The target is the molybdopterin synthase sulfur carrier subunit from Hoyosella rhizosphaerae, and the sequence shown may be only one domain of it. The binder is a nanobody, and residues are counted sequentially along each chain.

Target sequence: MRLVDDVTVTVRFFAAACRAAGAAEELVTVSEGTLLGELVDSLSVRSDELSRVLSRCQFLVDEEAVSNHDVVLRPGCTVDALPPFAGG

Starting nanobody, the first baseline: QVQLVESGGGLVQAGGSLRLSCAASGSIGLIIQSGWYRQAPGKQRELVATIMLFGLTDYADSVKGRFTISRDNAKNTVYLQMNSLKPEDTAVYYCRHDEYKPHRLYPYWGQGTQVTVSS

Backbone model:
């Protein structure tokens, strides 16, 4: 049996993402080596509303913008979900 | 401290083009969203175009196909290319940058630049 350490990350949900997630911030446990895109996919399963909002979000990892979702999540990192401006 | 400086406004005939620029001066952190708003006399300020950090854009229906927003991340500058201008586009145009802060976004607004489109 191979042991894989769990990694705890902080997810912050801004604006519409906060409303859809029901929280502004939460701790999420993932397996070591989990990619940002895999985390986003797992969050998207929670509801159709959250899935729709997250599909439009930009993401920061440790307050740095990431252009693709193949970034490996490190222990204790912060993931920010930032939806676009609300329309006028 | 941080100031947004708009340029590129002016008087143009209908059908013409203008390109607006908005540069952030001073020490500003990560800008995660930028946009242009406009306000005509006696009207509410309205959102015209937005651009996110990696280039995802959105436009008001009234300007789709005529206006293009872009950004230069190295210069902390956002642009609005306005083509096929109409008298209805006459307004003061304001730029906005949202700076990322933990748990909130901090908006900066420009002072505005007048665009006047004559018939």

Both the complexes and the effects on binding described here are computed: a model generates each interface and a score predicts its strength, with nothing measured.

The first round makes L30T/L53F. L30, in CDR1, has no lasting contact with the target, while L53, in CDR2, hydrogen-bonds through its backbone to the target's Q58. The pair is predicted to be harmless but no help, so the baseline stays. F53 keeps the backbone bond, which does not depend on its side chain, and adds contact with the target's A65. The binder's D58 also gains a salt bridge to the target's R56, but Y100 loses its contact with the target's F14. These gains and losses may roughly cancel.

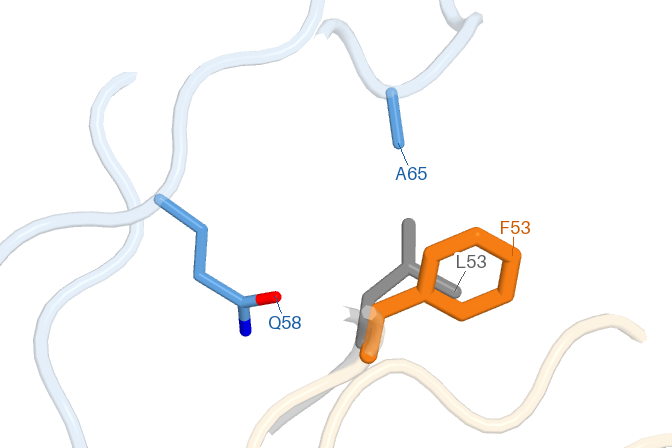
L53F in CDR2, with the target's Q58 and A65; the old side chain is gray, the new one orange and the target's residues blue. Dashes in these pictures mark polar contacts in a single prediction; a bond that most other predictions lack is treated as absent in the text.

The second round tries S34R/L105I. S34, in CDR1, only grazes the target's F85; L105, in CDR3, rests against the target's F14 and L82. Predicted affinity is about the same, and the baseline is kept. R34 still only grazes F85, and I105 touches the same two residues as L105. That fits a swap between two greasy side chains of equal size.

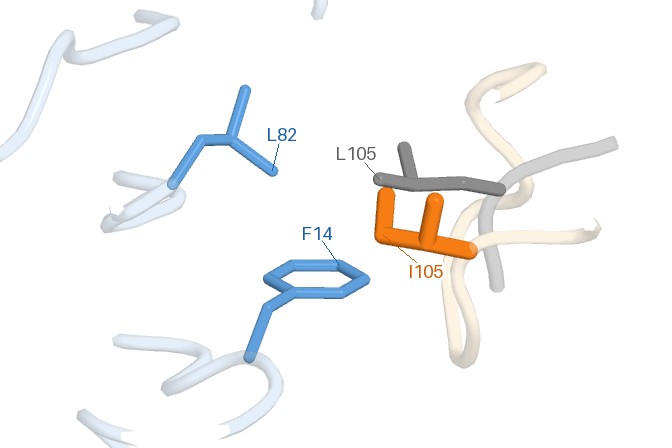
L105I in CDR3, beside the target's F14 and L82.

Next comes I32Y/D98N. I32, in CDR1, offers a backbone hydrogen bond to the target's Q58, and D98, in CDR3, lies against the target's F85. The double mutant is expected to be a weaker binder and is dropped. The model does not place it reliably, so its new contacts cannot be read. Tyrosine's extra bulk or the loss of aspartate's charge could be to blame, but the pair cannot be separated.

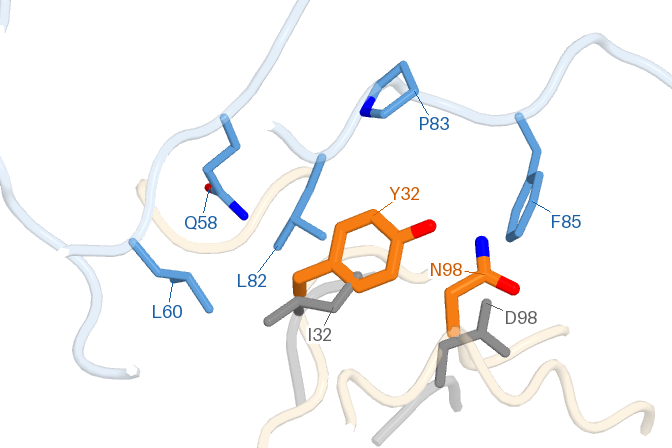
I32Y and D98N, with the target's Q58, L60, L82, P83 and F85.

The fourth round combines L30G/L53F/D98K/Y100H. L30, L53 and D98 are as described above. Y100, in CDR3, is the busiest residue of the baseline: it lies against the target's F14, L60, E63 and D80, and hydrogen-bonds to D80. The combination is less likely to bind, by the model, and the baseline stands. Again there is no dependable pose. Histidine is smaller than tyrosine and may fill this mixed greasy and acidic site less well, though D98K also reverses a charge, and either could matter.

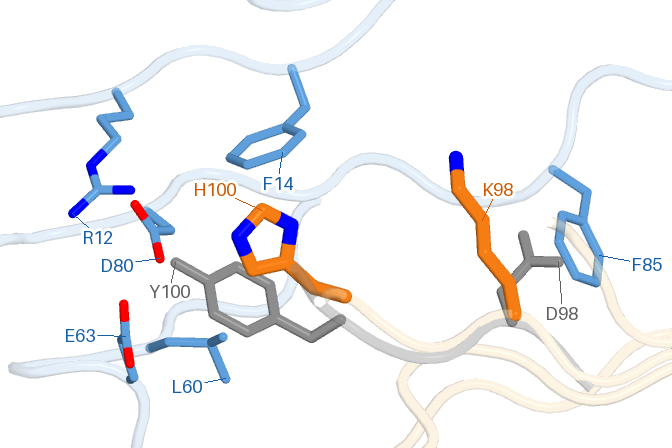
Y100H and D98K, laid onto the earlier design's pose, with the target's R12, F14, L60, E63, D80 and F85.

Round five tests G35K/L56V/D98N/Y100H. G35, in CDR1, grazes the target's F85, and L56, in CDR2, has no steady contact; D98 and Y100 hold the places already described. This set, too, is predicted to impair binding, and it is not carried forward. The complex is once more modelled without confidence. Y100H and a change at D98 recur from the previous round, which casts suspicion on both without convicting either.

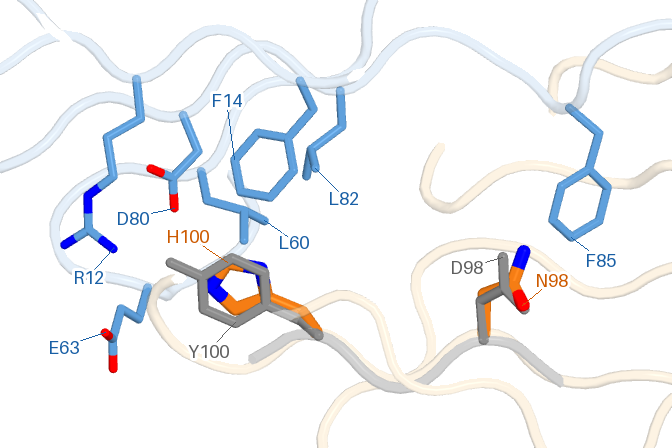
Y100H and D98N, laid onto the earlier design's pose, with the target's R12, F14, L60, E63, D80, L82 and F85.

Round six changes Y100N/P102N. Y100 has the contacts listed above, and P102, its neighbor in CDR3, lightly touches the target's R12 and E63. Predicted affinity is lower, and the baseline remains. No trustworthy pose emerges here either. Asparagine is polar but has no aromatic ring, so it probably cannot replace tyrosine's broad contact with F14 and L60; the part played by P102N is unknown.

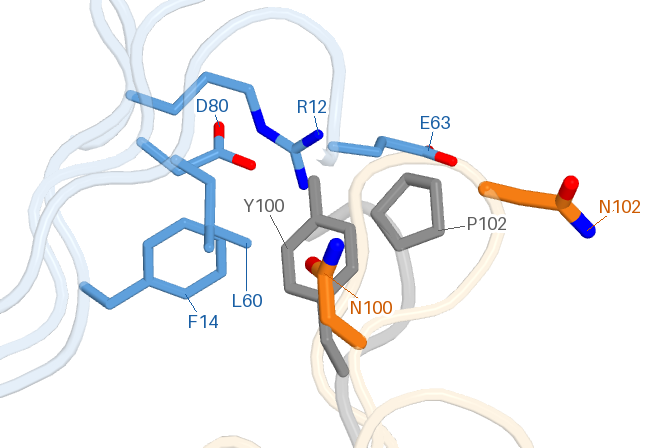
Y100N and P102N, with the target's R12, F14, L60, E63 and D80.

The seventh round makes M52L/H103D. M52, in CDR2, sits against the target's Q58 and P84, and H103, in CDR3, against the target's R12. The double mutant is expected to be a much stronger binder and becomes the new baseline. Yet its visible contacts shrink: L52 keeps only Q58, and D103 merely brushes F14. An acid in the neighborhood of the positively charged R12 may help at a distance, but the contacts do not show this, and the two mutations are not separated.

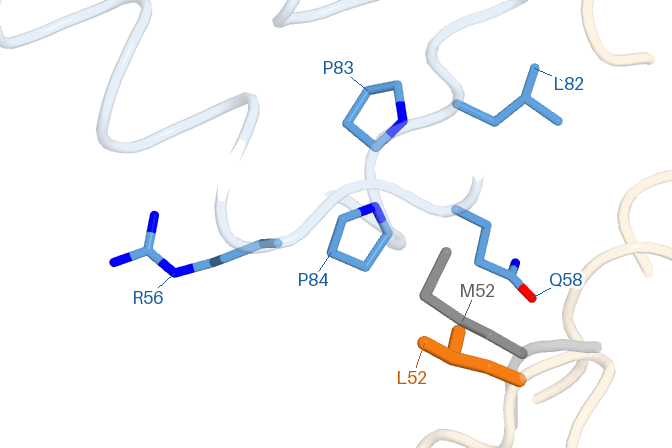
M52L in CDR2, with the target's R56, Q58, L82, P83 and P84.

From this baseline, the next round tries D98I/D103Q. D98 lies against the target's F85, and D103 brushes F14. The change is predicted to be very harmful, and both mutations are discarded. I98 still meets F85, while Q103 has no steady contact. P102 gains a backbone hydrogen bond to R12 and L105 reaches F85, though T50 leaves F85. Contacts alone do not explain so large a drop; the loss of two negative charges from CDR3 may contribute.

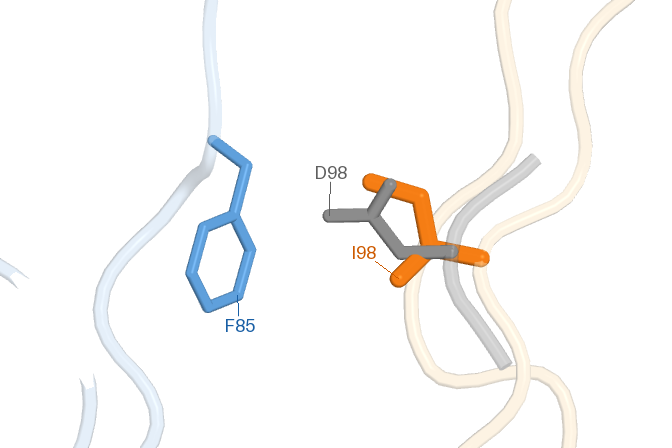
D98I in CDR3, facing the target's F85.

Round nine is a single mutation, R96M. R96, in CDR3, rests against the target's F85. The mutant is predicted to improve binding and is the new baseline. M96 holds the same contact, and a flexible, uncharged, greasy side chain plausibly suits a phenylalanine better than a charged arginine does. Elsewhere, Y100 gains a hydrogen bond to the target's E63, P102 a backbone hydrogen bond to R12, and P107 a contact with F85; T50 loses F85.

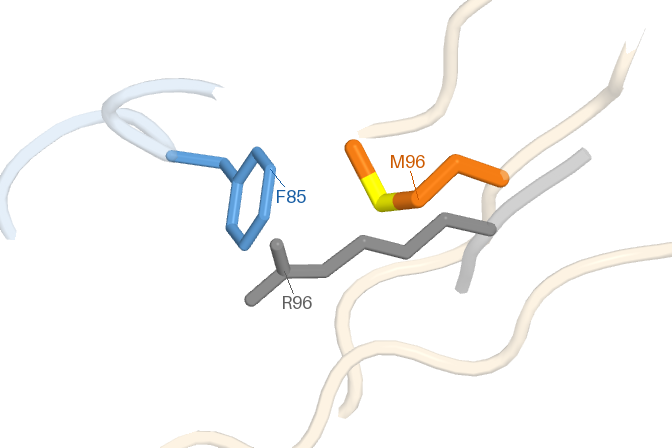
R96M in CDR3, against the target's F85.

Round ten makes F54L/P102R/R104E/Y106P. F54, in CDR2, covers the target's A65, V66 and S67; P102 has its backbone bond to R12; R104 grazes F14; and Y106 has no steady contact. Together they are expected to give a weaker binder, so the baseline stays. The new side chains do find partners: R102 forms a salt bridge with the target's E25, and E104 one with the target's R19 plus a hydrogen bond to the backbone of A15. But R102 also sits near the like-charged R12, L54 loses V66, Y100 loses its bond to E63, and L105 leaves F14. New charge pairs apparently do not make up for this disruption.

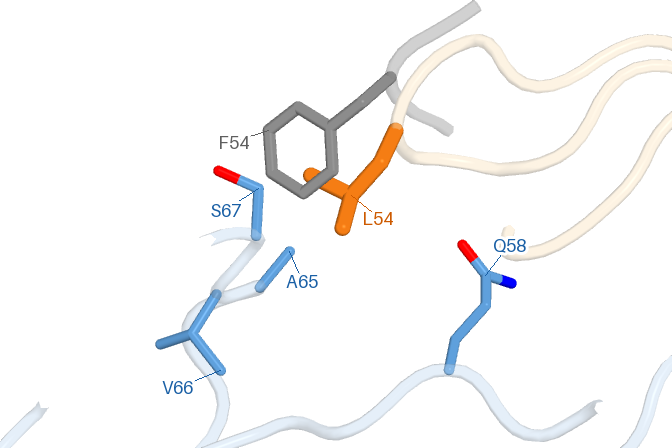
F54L in CDR2, with the target's Q58, A65, V66 and S67.

Round eleven isolates L52S. L52 lies against the target's Q58. The mutation is predicted to be harmful, and the baseline holds. S52 scarcely reaches Q58, and L105 loses contact with L82. Serine is probably too small and too polar to replace leucine here.

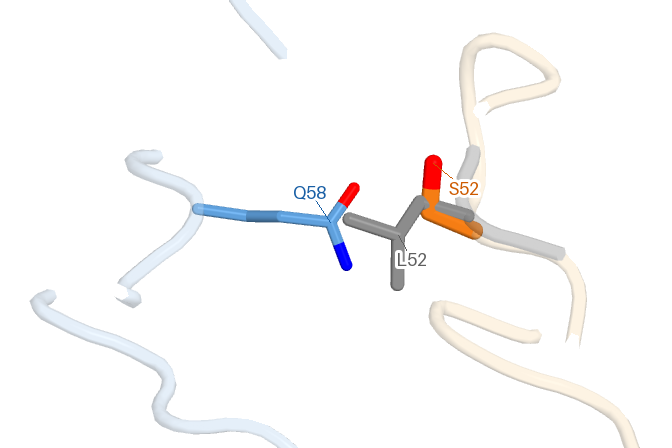
L52S in CDR2, beside the target's Q58.

Round twelve takes R104E alone. R104 only grazes the target's F14. By the model, the mutant is less likely to bind, and it is set aside. E104 grazes F14 just as R104 did, so the contacts offer no explanation.

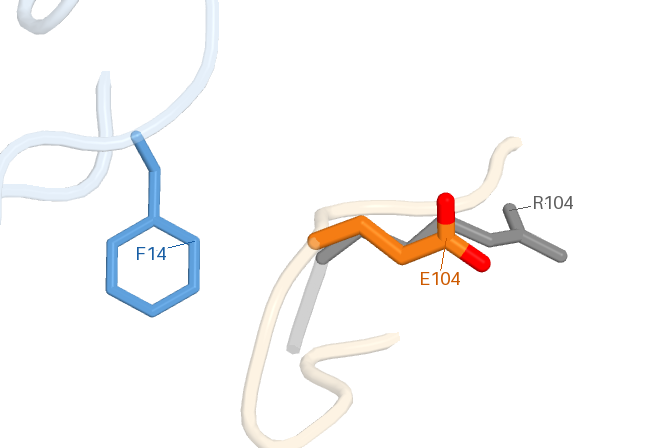
R104E in CDR3, near the target's F14.

Round thirteen returns to this stretch of CDR3 with E99I/P102E/D103Q/R104E. E99 has no steady contact, P102 bonds to R12 through its backbone, and D103 and R104 both graze F14. The set is predicted to be helpful, and all four mutations enter the new baseline. Q103 now lies against R12 and hydrogen-bonds to it, while I99 and E102 touch nothing steadily and E104 still only grazes F14. Q103's polar contact with R12 is the likeliest visible reason, but the credit belongs to the group. R104E, harmful by itself, is evidently tolerated in this company.

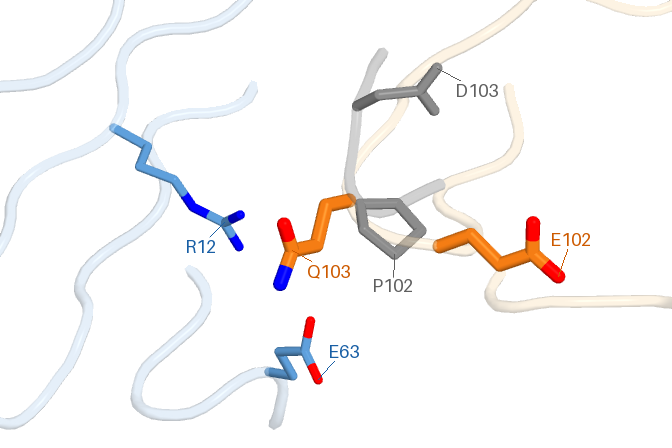
D103Q and P102E in CDR3, with the target's R12 and E63.

The next round is I28V. I28, in CDR1, has no steady contact with the target. Predicted affinity is essentially unchanged, so the baseline stays. V28 has no steady contact either, as expected of a small greasy swap away from the interface.

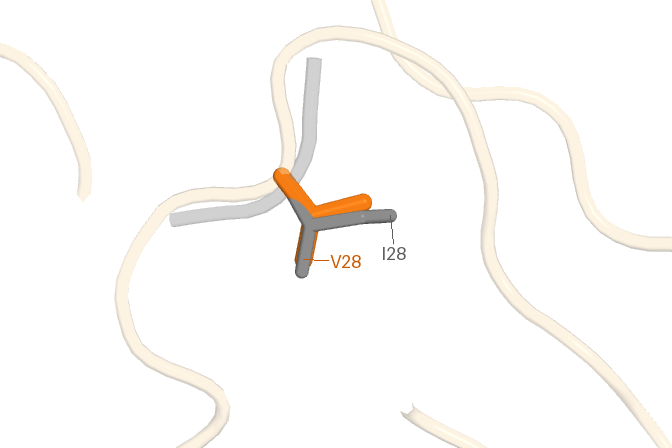
I28V in CDR1, with no target residue close enough to be drawn.

Round fifteen joins L30I/Q33I/F54Y/D98I. L30 now leans on the target's L60. The side chain of Q33, in CDR1, hydrogen-bonds to the backbone of F85 and touches P84. F54 covers A65, V66 and S67, and D98 lightly touches P83 and F85. The combination is expected to be a far weaker binder and is rejected. Y54 keeps its neighbors and gains a hydrogen bond to V66's backbone, and I98 settles on F85. However, I33 cannot make glutamine's hydrogen bond, and Y37, P107 and W109 all lose F85. Losing that polar link may matter, though four mutations share the blame.

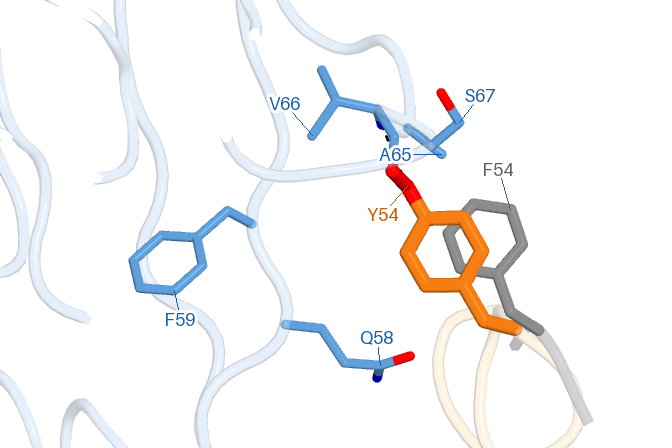
F54Y in CDR2, with the target's Q58, F59, A65, V66 and S67.

Round sixteen tests Y106P alone. Y106, in CDR3, has no steady contact with the target. Even so, the mutation is predicted to impair binding severely, and the baseline is kept. P106 touches nothing either, but its neighbors suffer: Y100 loses its hydrogen bond to E63, Q103 its packing against R12, and L105 its contact with L82, while Q33 gains one with F85. Proline's rigid backbone probably reshapes the loop.

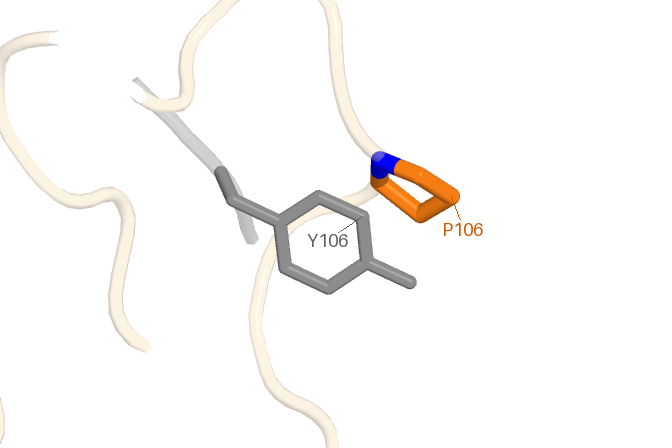
Y106P in CDR3, with the old binder laid onto the new pose and no target residue close enough to be drawn.

Round seventeen is D98G. D98 lightly touches the target's P83 and F85. Predicted affinity is much lower, and the baseline stands. G98 grazes only F85, and the whole binder shifts on the target: Y37 loses F85, L53 loses A65 and Y100 loses L60, despite new contacts from I32, Q33 and L52. Glycine removes the charge and loosens the backbone, either of which could unsettle the loop.

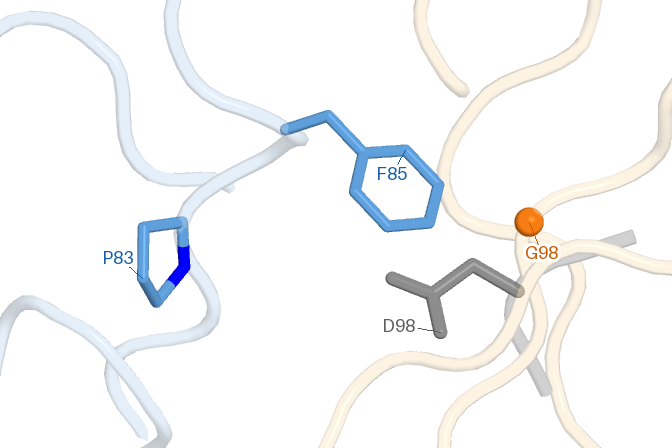
D98G in CDR3, with the target's P83 and F85.

Round eighteen revisits L105I, now by itself. L105 rests against the target's F14 and L82. The mutant is expected to bind far more weakly, and the baseline stays. I105 touches the same two residues, but Y100 loses its bond to E63 and its contact with L82, and P107 leaves F85. Alongside S34R on the starting design, this swap seemed harmless; the present loop may be less forgiving of isoleucine's different shape.

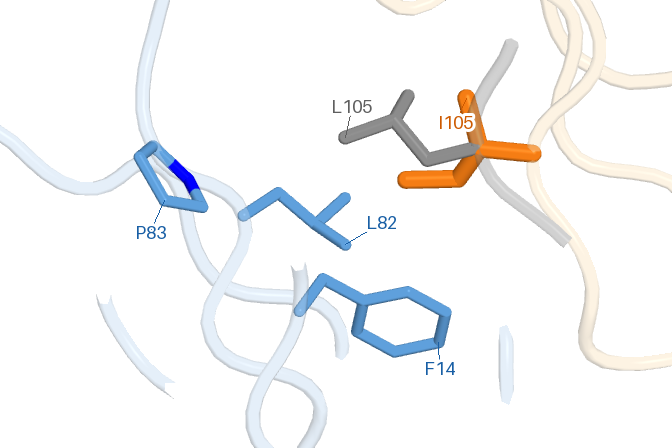
L105I in CDR3, with the target's F14, L82 and P83.

The best design overall is therefore the baseline from round thirteen, predicted to bind far better than the start. It carries M52L, R96M, E99I, P102E, H103Q and R104E.

Final nanobody sequence: QVQLVESGGGLVQAGGSLRLSCAASGSIGLIIQSGWYRQAPGKQRELVATILLFGLTDYADSVKGRFTISRDNAKNTVYLQMNSLKPEDTAVYYCMHDIYKEQELYPYWGQGTQVTVSS

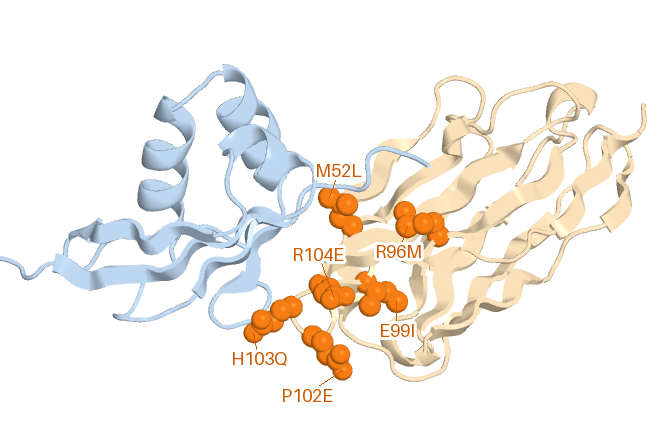
The whole final complex, with the target pale blue, the binder pale orange and the side chains that differ from the start shown as orange spheres.

What the predictions favor is a greasy surface with a few well-placed polar links. The target's F85 is a hub, met by M96, Y37, P107 and W109, and an uncharged, flexible side chain at 96 is preferred to arginine. Q33 adds a side-chain hydrogen bond to F85's backbone, worth keeping although its loss was tested only in company. In CDR2, position 52 wants a greasy residue, with leucine clearly better than serine, and an aromatic at 54 covers A65, V66 and S67, though its replacements too were tested only in groups.

Y100 joins both halves of the site, its ring against F14, L60 and L82 and its polar contacts reaching R12, E63 and D80. Histidine and asparagine appeared there only in weaker combinations, so tyrosine is the safer choice. Leucine at 105 suits F14 and L82, and isoleucine is a risk in the final loop. Near R12, glutamine at 103 offers a good polar partner, but it came out ahead only together with E99I, P102E and R104E, so these are best treated as a set.

The main things to avoid are proline at 106 and changes at D98. Every replacement of D98 tried went with weaker predicted binding, and glycine did so alone. Neither residue has more than light contact in the final design, a reminder that a loop residue can matter for the shape it supports as well as for what it touches.